Side-chain replacements in a minibinder against a FeoA-like domain

The target is a ferrous iron transporter FeoA-like domain-containing protein from Eubacteriales, possibly represented here by a single domain. Its site is a largely nonpolar stretch of strands and neighbouring helices, bordered by charged side chains.

Target sequence: MYALSKAQAGDICTIKWMFGLPEAVDFLRQHHVEEGETIQVIRKLRDSLIIGVQNERVALGKEIADRIQV

Starting minibinder, 77 residues: SNKGNITHPFPTNFLKTEKDKEVFRRELKELAQAGKEEDIKKLKKVLERAEKYFGKKSRAARIVKFIYDYLVEQILQ

Backbone model:
């Protein structure tokens, strides 16, 4: 188990759990980023990610990705 | 298939003023909408506006550019 921010582009991950401010976590869940969901890391830059979840693309800052365990 | 369908749940707490937070949220919303419309001209306008407001080396402008580069790549693919 490791933080999503450590994943590499192309990796397929299943979210084990997430933590952070309730507001941020609720927003992520509204966009299908939640525990049990399978995601793919599409692009990675030093402090940002784009992930694929279902048929959506979600851009995440490093601070959020640090708090998502996969 | 992947044409501009992007959601951007970035926290804004790295920005110091409510005005800067509002501008950043607006830029990301317009970027996502322009990507959905596959409007490369509008995508470029959003990027240039964000770079002018925040500074090209700022984190906010770099995030907008990161998303912009991805969206343009998907549209031209």
């Amino acid at each position: 188990m490791y933080a999503l921010s450590k994943a590499q582009a192309g990796d397929i991950c299943t979210i084990k759990w997430m933590f952070g401010l309730p507001e941020a976590v609720d927003f992520l869940r509204q966009h299908h980023v939640e525990e049990g969901e399978t995601i793919q890391v599409i692009r990675k830059l030093r402090d940002s990610l784009i992930i694929g979840v279902q048929n959506e693309r979600v851009a995440l800052g490093k601070e959020i990705a640090d708090r998502i365990q996969v | 298939s992947n044409k501009g369908n992007i959601t951007h749940p970035f926290p804004t707490n790295f920005l110091k003023t409510e005005k800067d937070k509002e501008v950043f949220r607006r830029e990301l919303k317009e970027l996502a909408q322009a990507g959905k419309e596959e409007d490369i001209k509008k995508l470029k306008k959003v990027l240039e506006r964000a770079e002018k407001y925040f500074g090209k080396k700022s984190r906010a402008a770099r995030i907008v550019k990161f998303i912009y580069d991805y969206l343009v790549e998907q549209i031209l693919q």

All structures and binding effects described here are predicted by a model, and none is an experimental result.

At the start, a binder loop running from Asn5 to Pro11 makes backbone hydrogen bonds with target Arg57 and Ala59, while the binder's third helix covers target Arg43 to Ile50. Each candidate is made from the baseline, the best design so far, and compared with it. Replacements always refer to the binder.

The first candidate is I6V/E73D. Loop residue Ile6 rests against target Ile50 and Arg57, and Glu73 in the third helix forms a salt bridge with target Arg43. The pair is predicted to be tolerated, without gain, and is not kept. Val6 retains only Arg57, Asp73 preserves the bridge, and binder His8 and Tyr70 pick up packing against target Ala59 and Arg43, respectively. Small losses and gains may cancel.

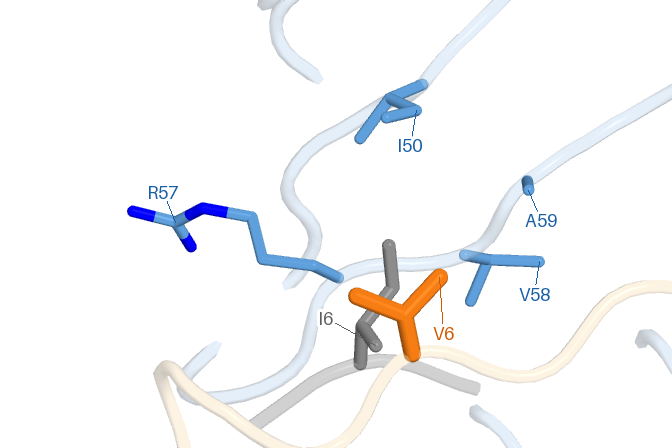
I6V beside target Ile50, Arg57, Val58 and Ala59, with the old side chain gray, the new one orange and target residues blue. In every panel, a dashed line is a polar contact in that particular model; the discussion ignores those that don't recur across predictions.

R59H replaces a third-helix arginine that forms salt bridges with target Asp47 and Glu63. It ranks worse, and the baseline stays. The model cannot place this variant reliably, so its contacts are unknown. Histidine is shorter and mostly neutral, and probably cannot engage those carboxylates as arginine does.

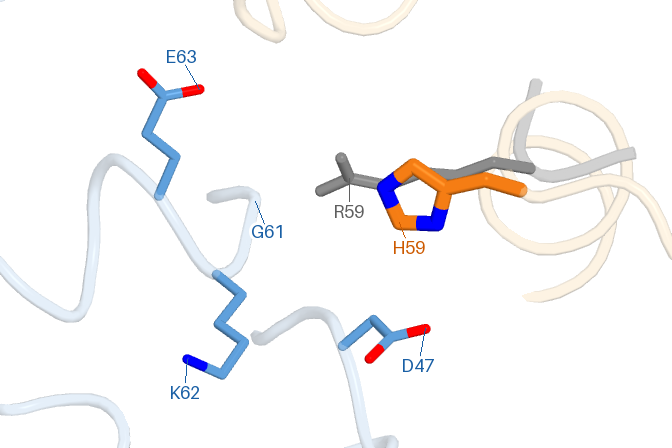
R59H with target Asp47, Gly61, Lys62 and Glu63.

R62E/I67Y also alters the third helix, where Arg62 pairs with target Asp47 near the positive target Arg46, and Ile67 touches target Ala59. The candidate comes out far behind in the prediction and is dropped. No dependable binding geometry emerges. Glutamate may repel Asp47, or tyrosine may crowd Ala59, but the two effects cannot be separated.

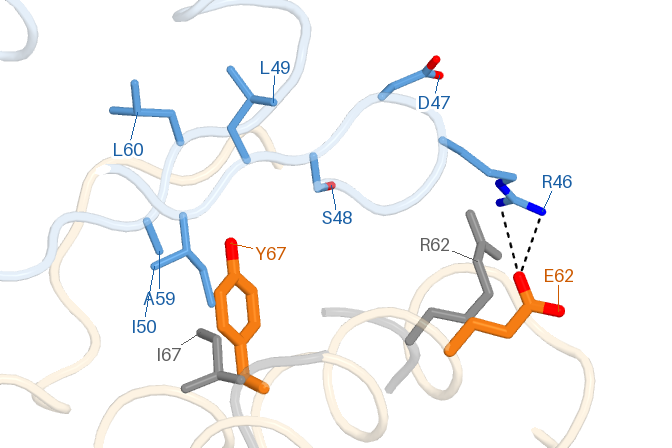
R62E/I67Y among target residues including Arg46, Asp47 and Ala59.

H8Y changes a loop histidine that only grazes target Phe27 and Ala59. The ranking is essentially unchanged, so His8 stays. Tyrosine makes the same marginal contact, which suggests that this side chain contributes little with either ring.

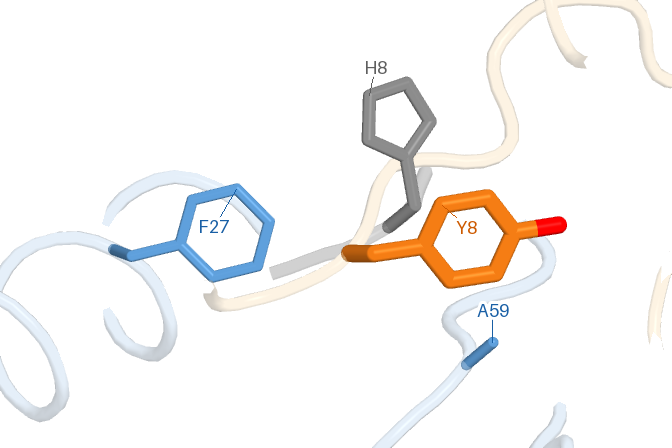
H8Y near target Phe27 and Ala59.

N2Q lengthens a side chain near the binder's amino terminus, where Asn2 brushes target Arg57. It is predicted to be tolerated, level with the baseline, and is not adopted. Gln2 now lies against target Asn55, but a contact at a probably mobile chain end appears to be worth little.

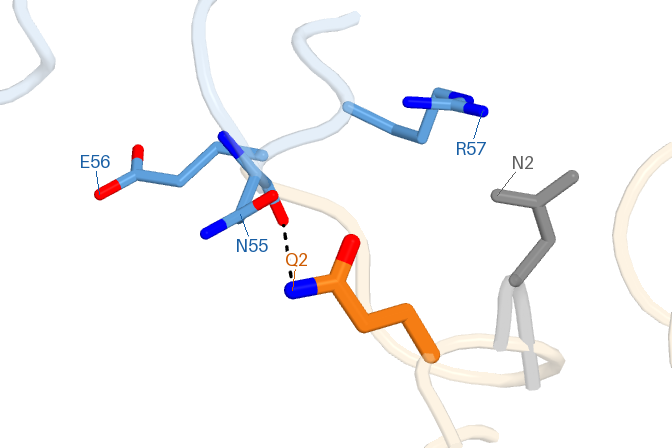
N2Q with target Asn55, Glu56 and Arg57.

In F66L, the residue replaced is a third-helix phenylalanine nestled among target Arg43, Lys44, Leu45, Ser48, Leu49 and Ile50. The replacement is predicted to impair binding and is set aside. The resulting complex is uncertain. Leucine remains hydrophobic, but its smaller, branched side chain likely covers this surface less well than a flat ring.

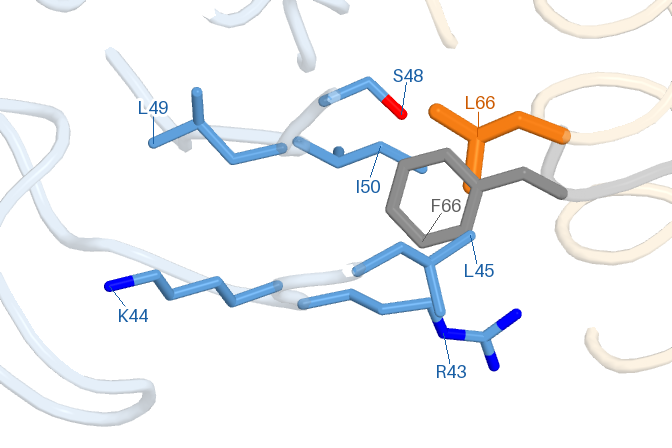
F66L against target Arg43 to Leu45 and Ser48 to Ile50.

R59Y/F66M changes both the arginine that bridges target Asp47 and Glu63 and the ring lying by target Leu45 and Ile50. It ranks worse, leaving the baseline in place. The model offers no trustworthy arrangement of the chains. Tyrosine lacks the charge and methionine lacks the ring, so either or both could be responsible.

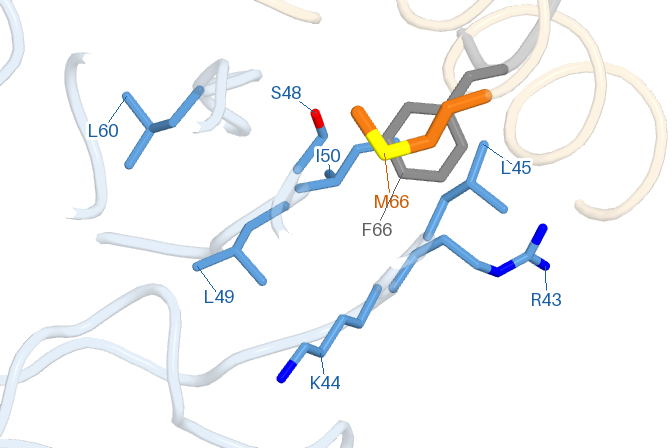
F66M with target residues including Leu45, Ile50 and Leu60.

N13S/Y53H combines a replacement in the loop with one in the second helix. Neither Asn13 nor Tyr53 has a persistent contact with the target. The candidate comes out ahead in the prediction and becomes the baseline. The new side chains also lack stable partners, but packing appears between binder Ile6 and target Ala59, binder Thr7 and target Phe27, and binder Pro9 and target Ile64. An indirect adjustment of the loop is plausible, although neither replacement can be credited alone.

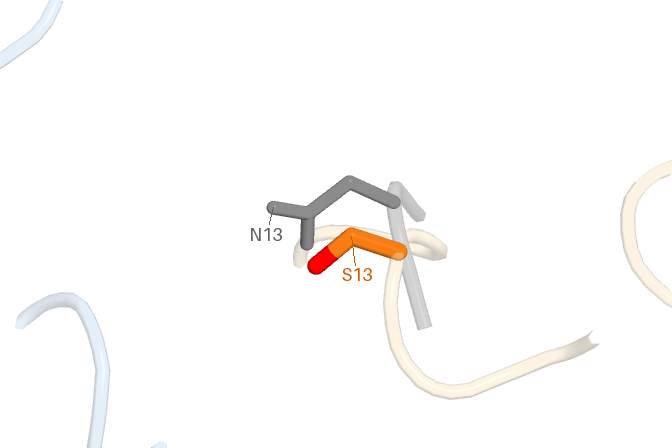
N13S, with no target residue close enough to be drawn.

Y70I replaces a third-helix tyrosine that lies against target Ile50 and Arg57 and hydrogen-bonds to the latter. It is predicted to be strongly damaging, and Tyr70 is retained. The variant's position on the target is unresolved. Isoleucine has no hydroxyl and less reach, so it probably gives up both polar contact and ring packing.

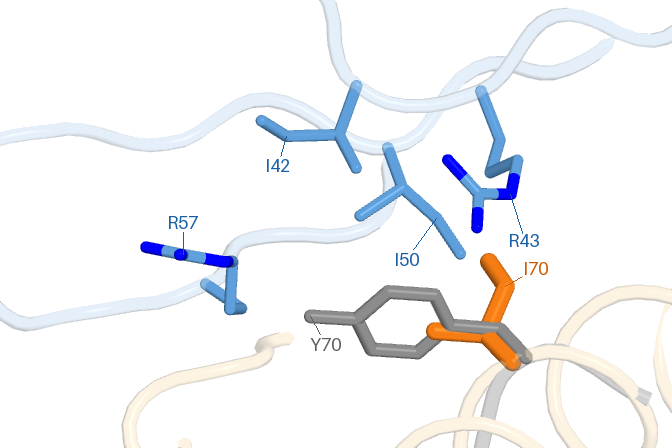
Y70I laid onto the earlier design's pose, with target Ile42, Arg43, Ile50 and Arg57.

N5S/F10D falls in the loop. In this baseline Asn5 has only slight contact with target Arg57, while Phe10 covers target Ser48, Ala59, Leu60 and Gly61. The pair ranks far worse and is discarded. No reliable complex is available to inspect. Putting a carboxylate where a nonpolar ring sat is a likely cost, though a contribution from Ser5 cannot be excluded.

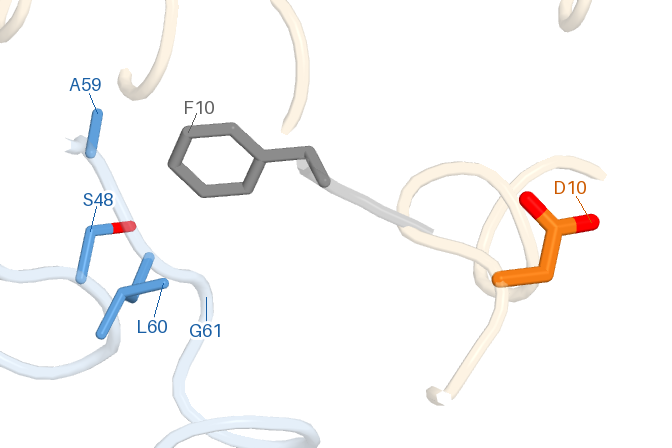
F10D laid onto the earlier design's pose, with target Ser48, Ala59, Leu60 and Gly61.

F66Y adds a hydroxyl to the ring seated among target Arg43 to Leu45 and Ser48 to Ile50. The candidate falls far behind in the prediction, so Phe66 stays. Its binding mode is uncertain. The hydroxyl may find neither room nor a hydrogen-bond partner. Taken with the leucine result, this suggests a surface closely matched to phenylalanine.

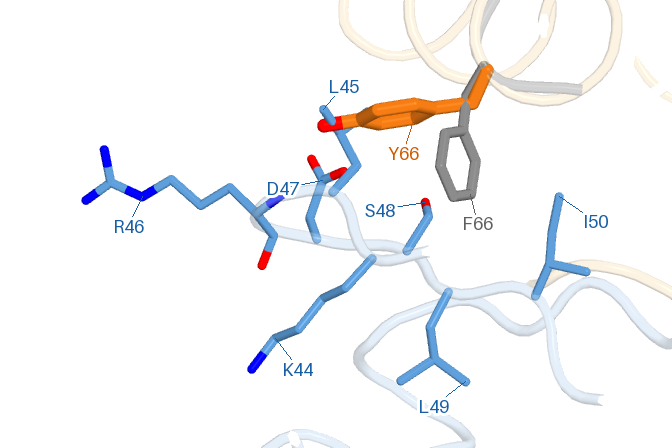
F66Y laid onto the earlier design's pose, with target Lys44 through Ile50.

N5R puts a long, positive side chain at the loop position that skims target Arg57. It is predicted to be advantageous and joins N13S/Y53H in the baseline. Arg5 still makes only glancing contact with Arg57. Elsewhere, target Asp47 loses its packing with binder Arg59 and its salt bridge with binder Arg62. These contacts do not explain the gain.

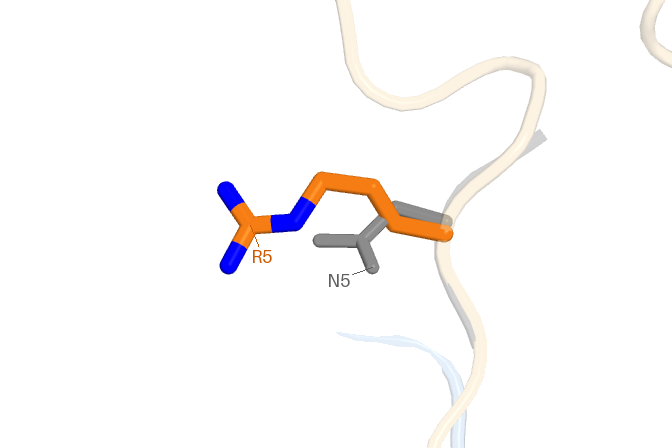
N5R, with no target residue near enough to appear.

R59T places a short polar residue in the third helix, where Arg59 still forms salt bridges with target Asp47 and Glu63. It ranks far worse and is not carried forward. Thr59 has no lasting target contact, binder Thr7 loses its hydrogen bond to target His31, and binder Arg62 stops packing against target Arg46. Binder Pro9 and Pro11 gain contact with target Leu28 and Ile64, respectively, and binder Ser13 hydrogen-bonds to Glu63. These additions apparently cannot make up for the lost charge pairing.

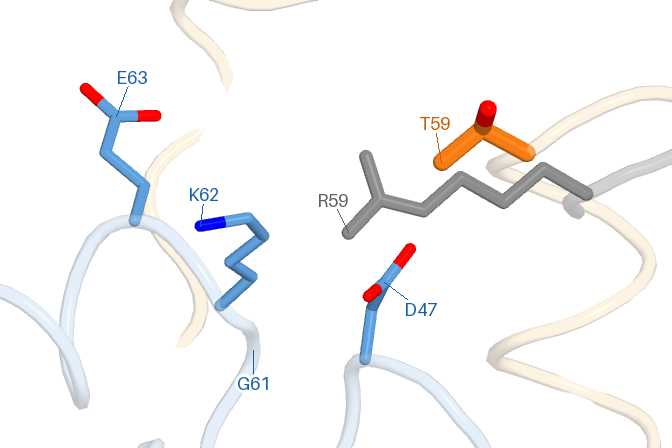
R59T with target Asp47, Gly61, Lys62 and Glu63.

F66Y is now made on the baseline carrying Arg5, with Phe66 in the same seat by target Leu45, Ser48 and Ile50. It is predicted to impair binding severely and is rejected. Again the model settles on no convincing complex. A similar result in two backgrounds supports the inference that the hydroxyl itself fits poorly.

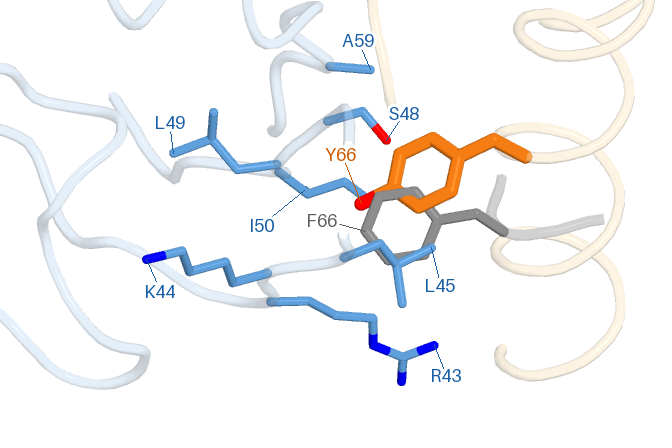
F66Y among target residues including Arg43, Leu45, Ile50 and Ala59.

R59A trims the partner of target Asp47 and Glu63 to a methyl side chain. This candidate comes out far behind in the prediction, and Arg59 remains. Ala59 of the binder holds no steady contact. As with threonine, binder Thr7 loses its hydrogen bond to target His31 and binder Arg62 its packing with target Arg46, while binder Pro11 gains target Ile64. Every substitute tried here lacks arginine's combination of reach and positive charge, which is the likely common cause.

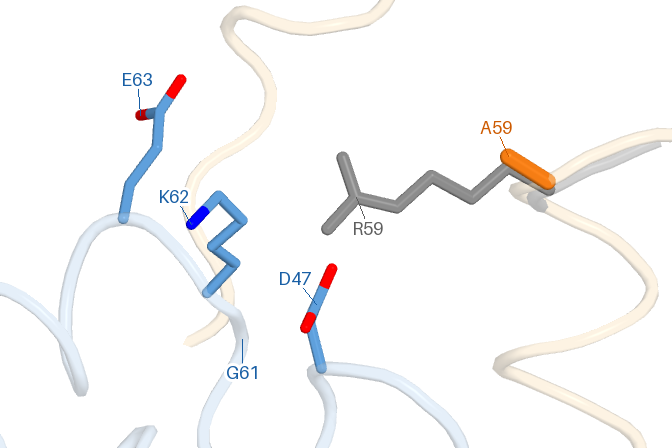
R59A with target Asp47, Gly61, Lys62 and Glu63.

T7S removes a methyl group from the loop. Thr7 touches target Phe27, His31 and Val58, hydrogen-bonds to His31, and pairs its backbone with target Arg57 and Ala59. The replacement ranks worse and is not kept. Ser7 preserves the hydrogen bonds but loses Val58. Although binder Ile6 picks up Val58 and binder Arg62 regains its bridge to target Asp47, threonine's methyl packing, or its preference for an extended backbone, seems to matter more.

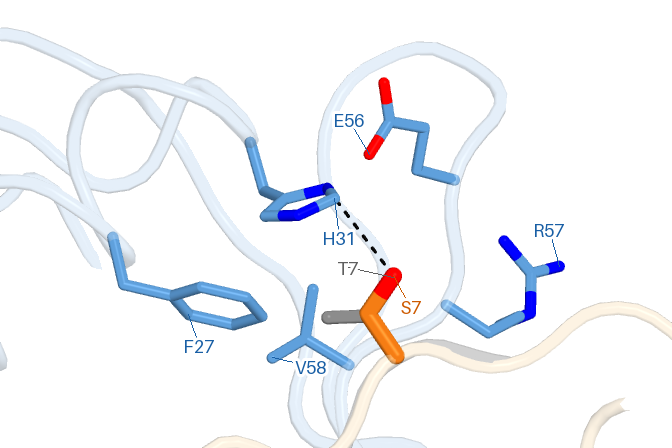
T7S with target Phe27, His31, Glu56, Arg57 and Val58.

P11A replaces a loop proline that, in this baseline, rests against target Glu63. It is predicted to improve binding greatly and becomes the baseline. Ala11 keeps the Glu63 contact, while binder Pro9 exchanges target Ile64 for Leu28. Releasing proline's backbone constraint may let the loop settle more favourably, but the contacts alone do not account for so large a gain.

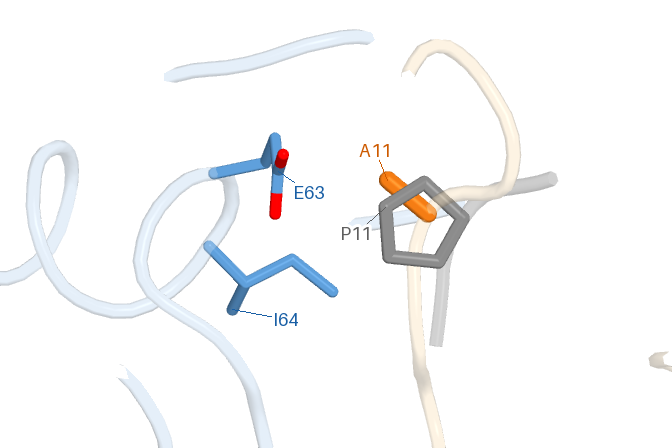
P11A beside target Glu63 and Ile64.

The best design overall carries N5R/P11A/N13S/Y53H. It ranks far better than the start, and its interface is predicted with confidence.

Final sequence: SNKGRITHPFATSFLKTEKDKEVFRRELKELAQAGKEEDIKKLKKVLERAEKHFGKKSRAARIVKFIYDYLVEQILQ

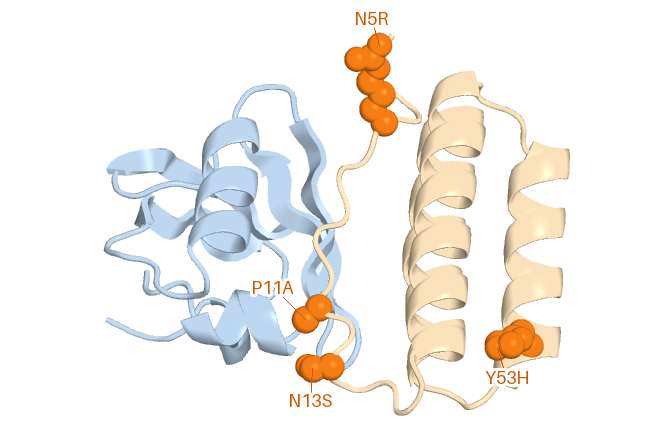
The whole final complex, with the target pale blue, the binder pale orange and the side chains that differ from the start as orange spheres.

For this target, the predictions favor a binder loop that pairs its backbone with target Arg57 and Ala59. Threonine is preferred to serine at binder position 7, where it both hydrogen-bonds to target His31 and reaches target Val58. Around it, binder Ile6, Pro9 and Phe10 supply nonpolar packing, and an acidic residue at position 10 is probably best avoided, although it is tested only in a pair.

On the third helix, the predictions favor arginine at 59 to span target Asp47 and Glu63, phenylalanine at 66 for the surface around target Leu45 and Ile50, and tyrosine at 70 against target Ile50 and Arg57. They disfavor short or neutral residues at 59, leucine or tyrosine at 66, isoleucine at 70, and the R62E/I67Y combination. The predicted gains come from leaving these anchors intact and changing positions at the edge of the interface or outside it: alanine at 11, arginine at 5, and serine at 13 together with histidine at 53.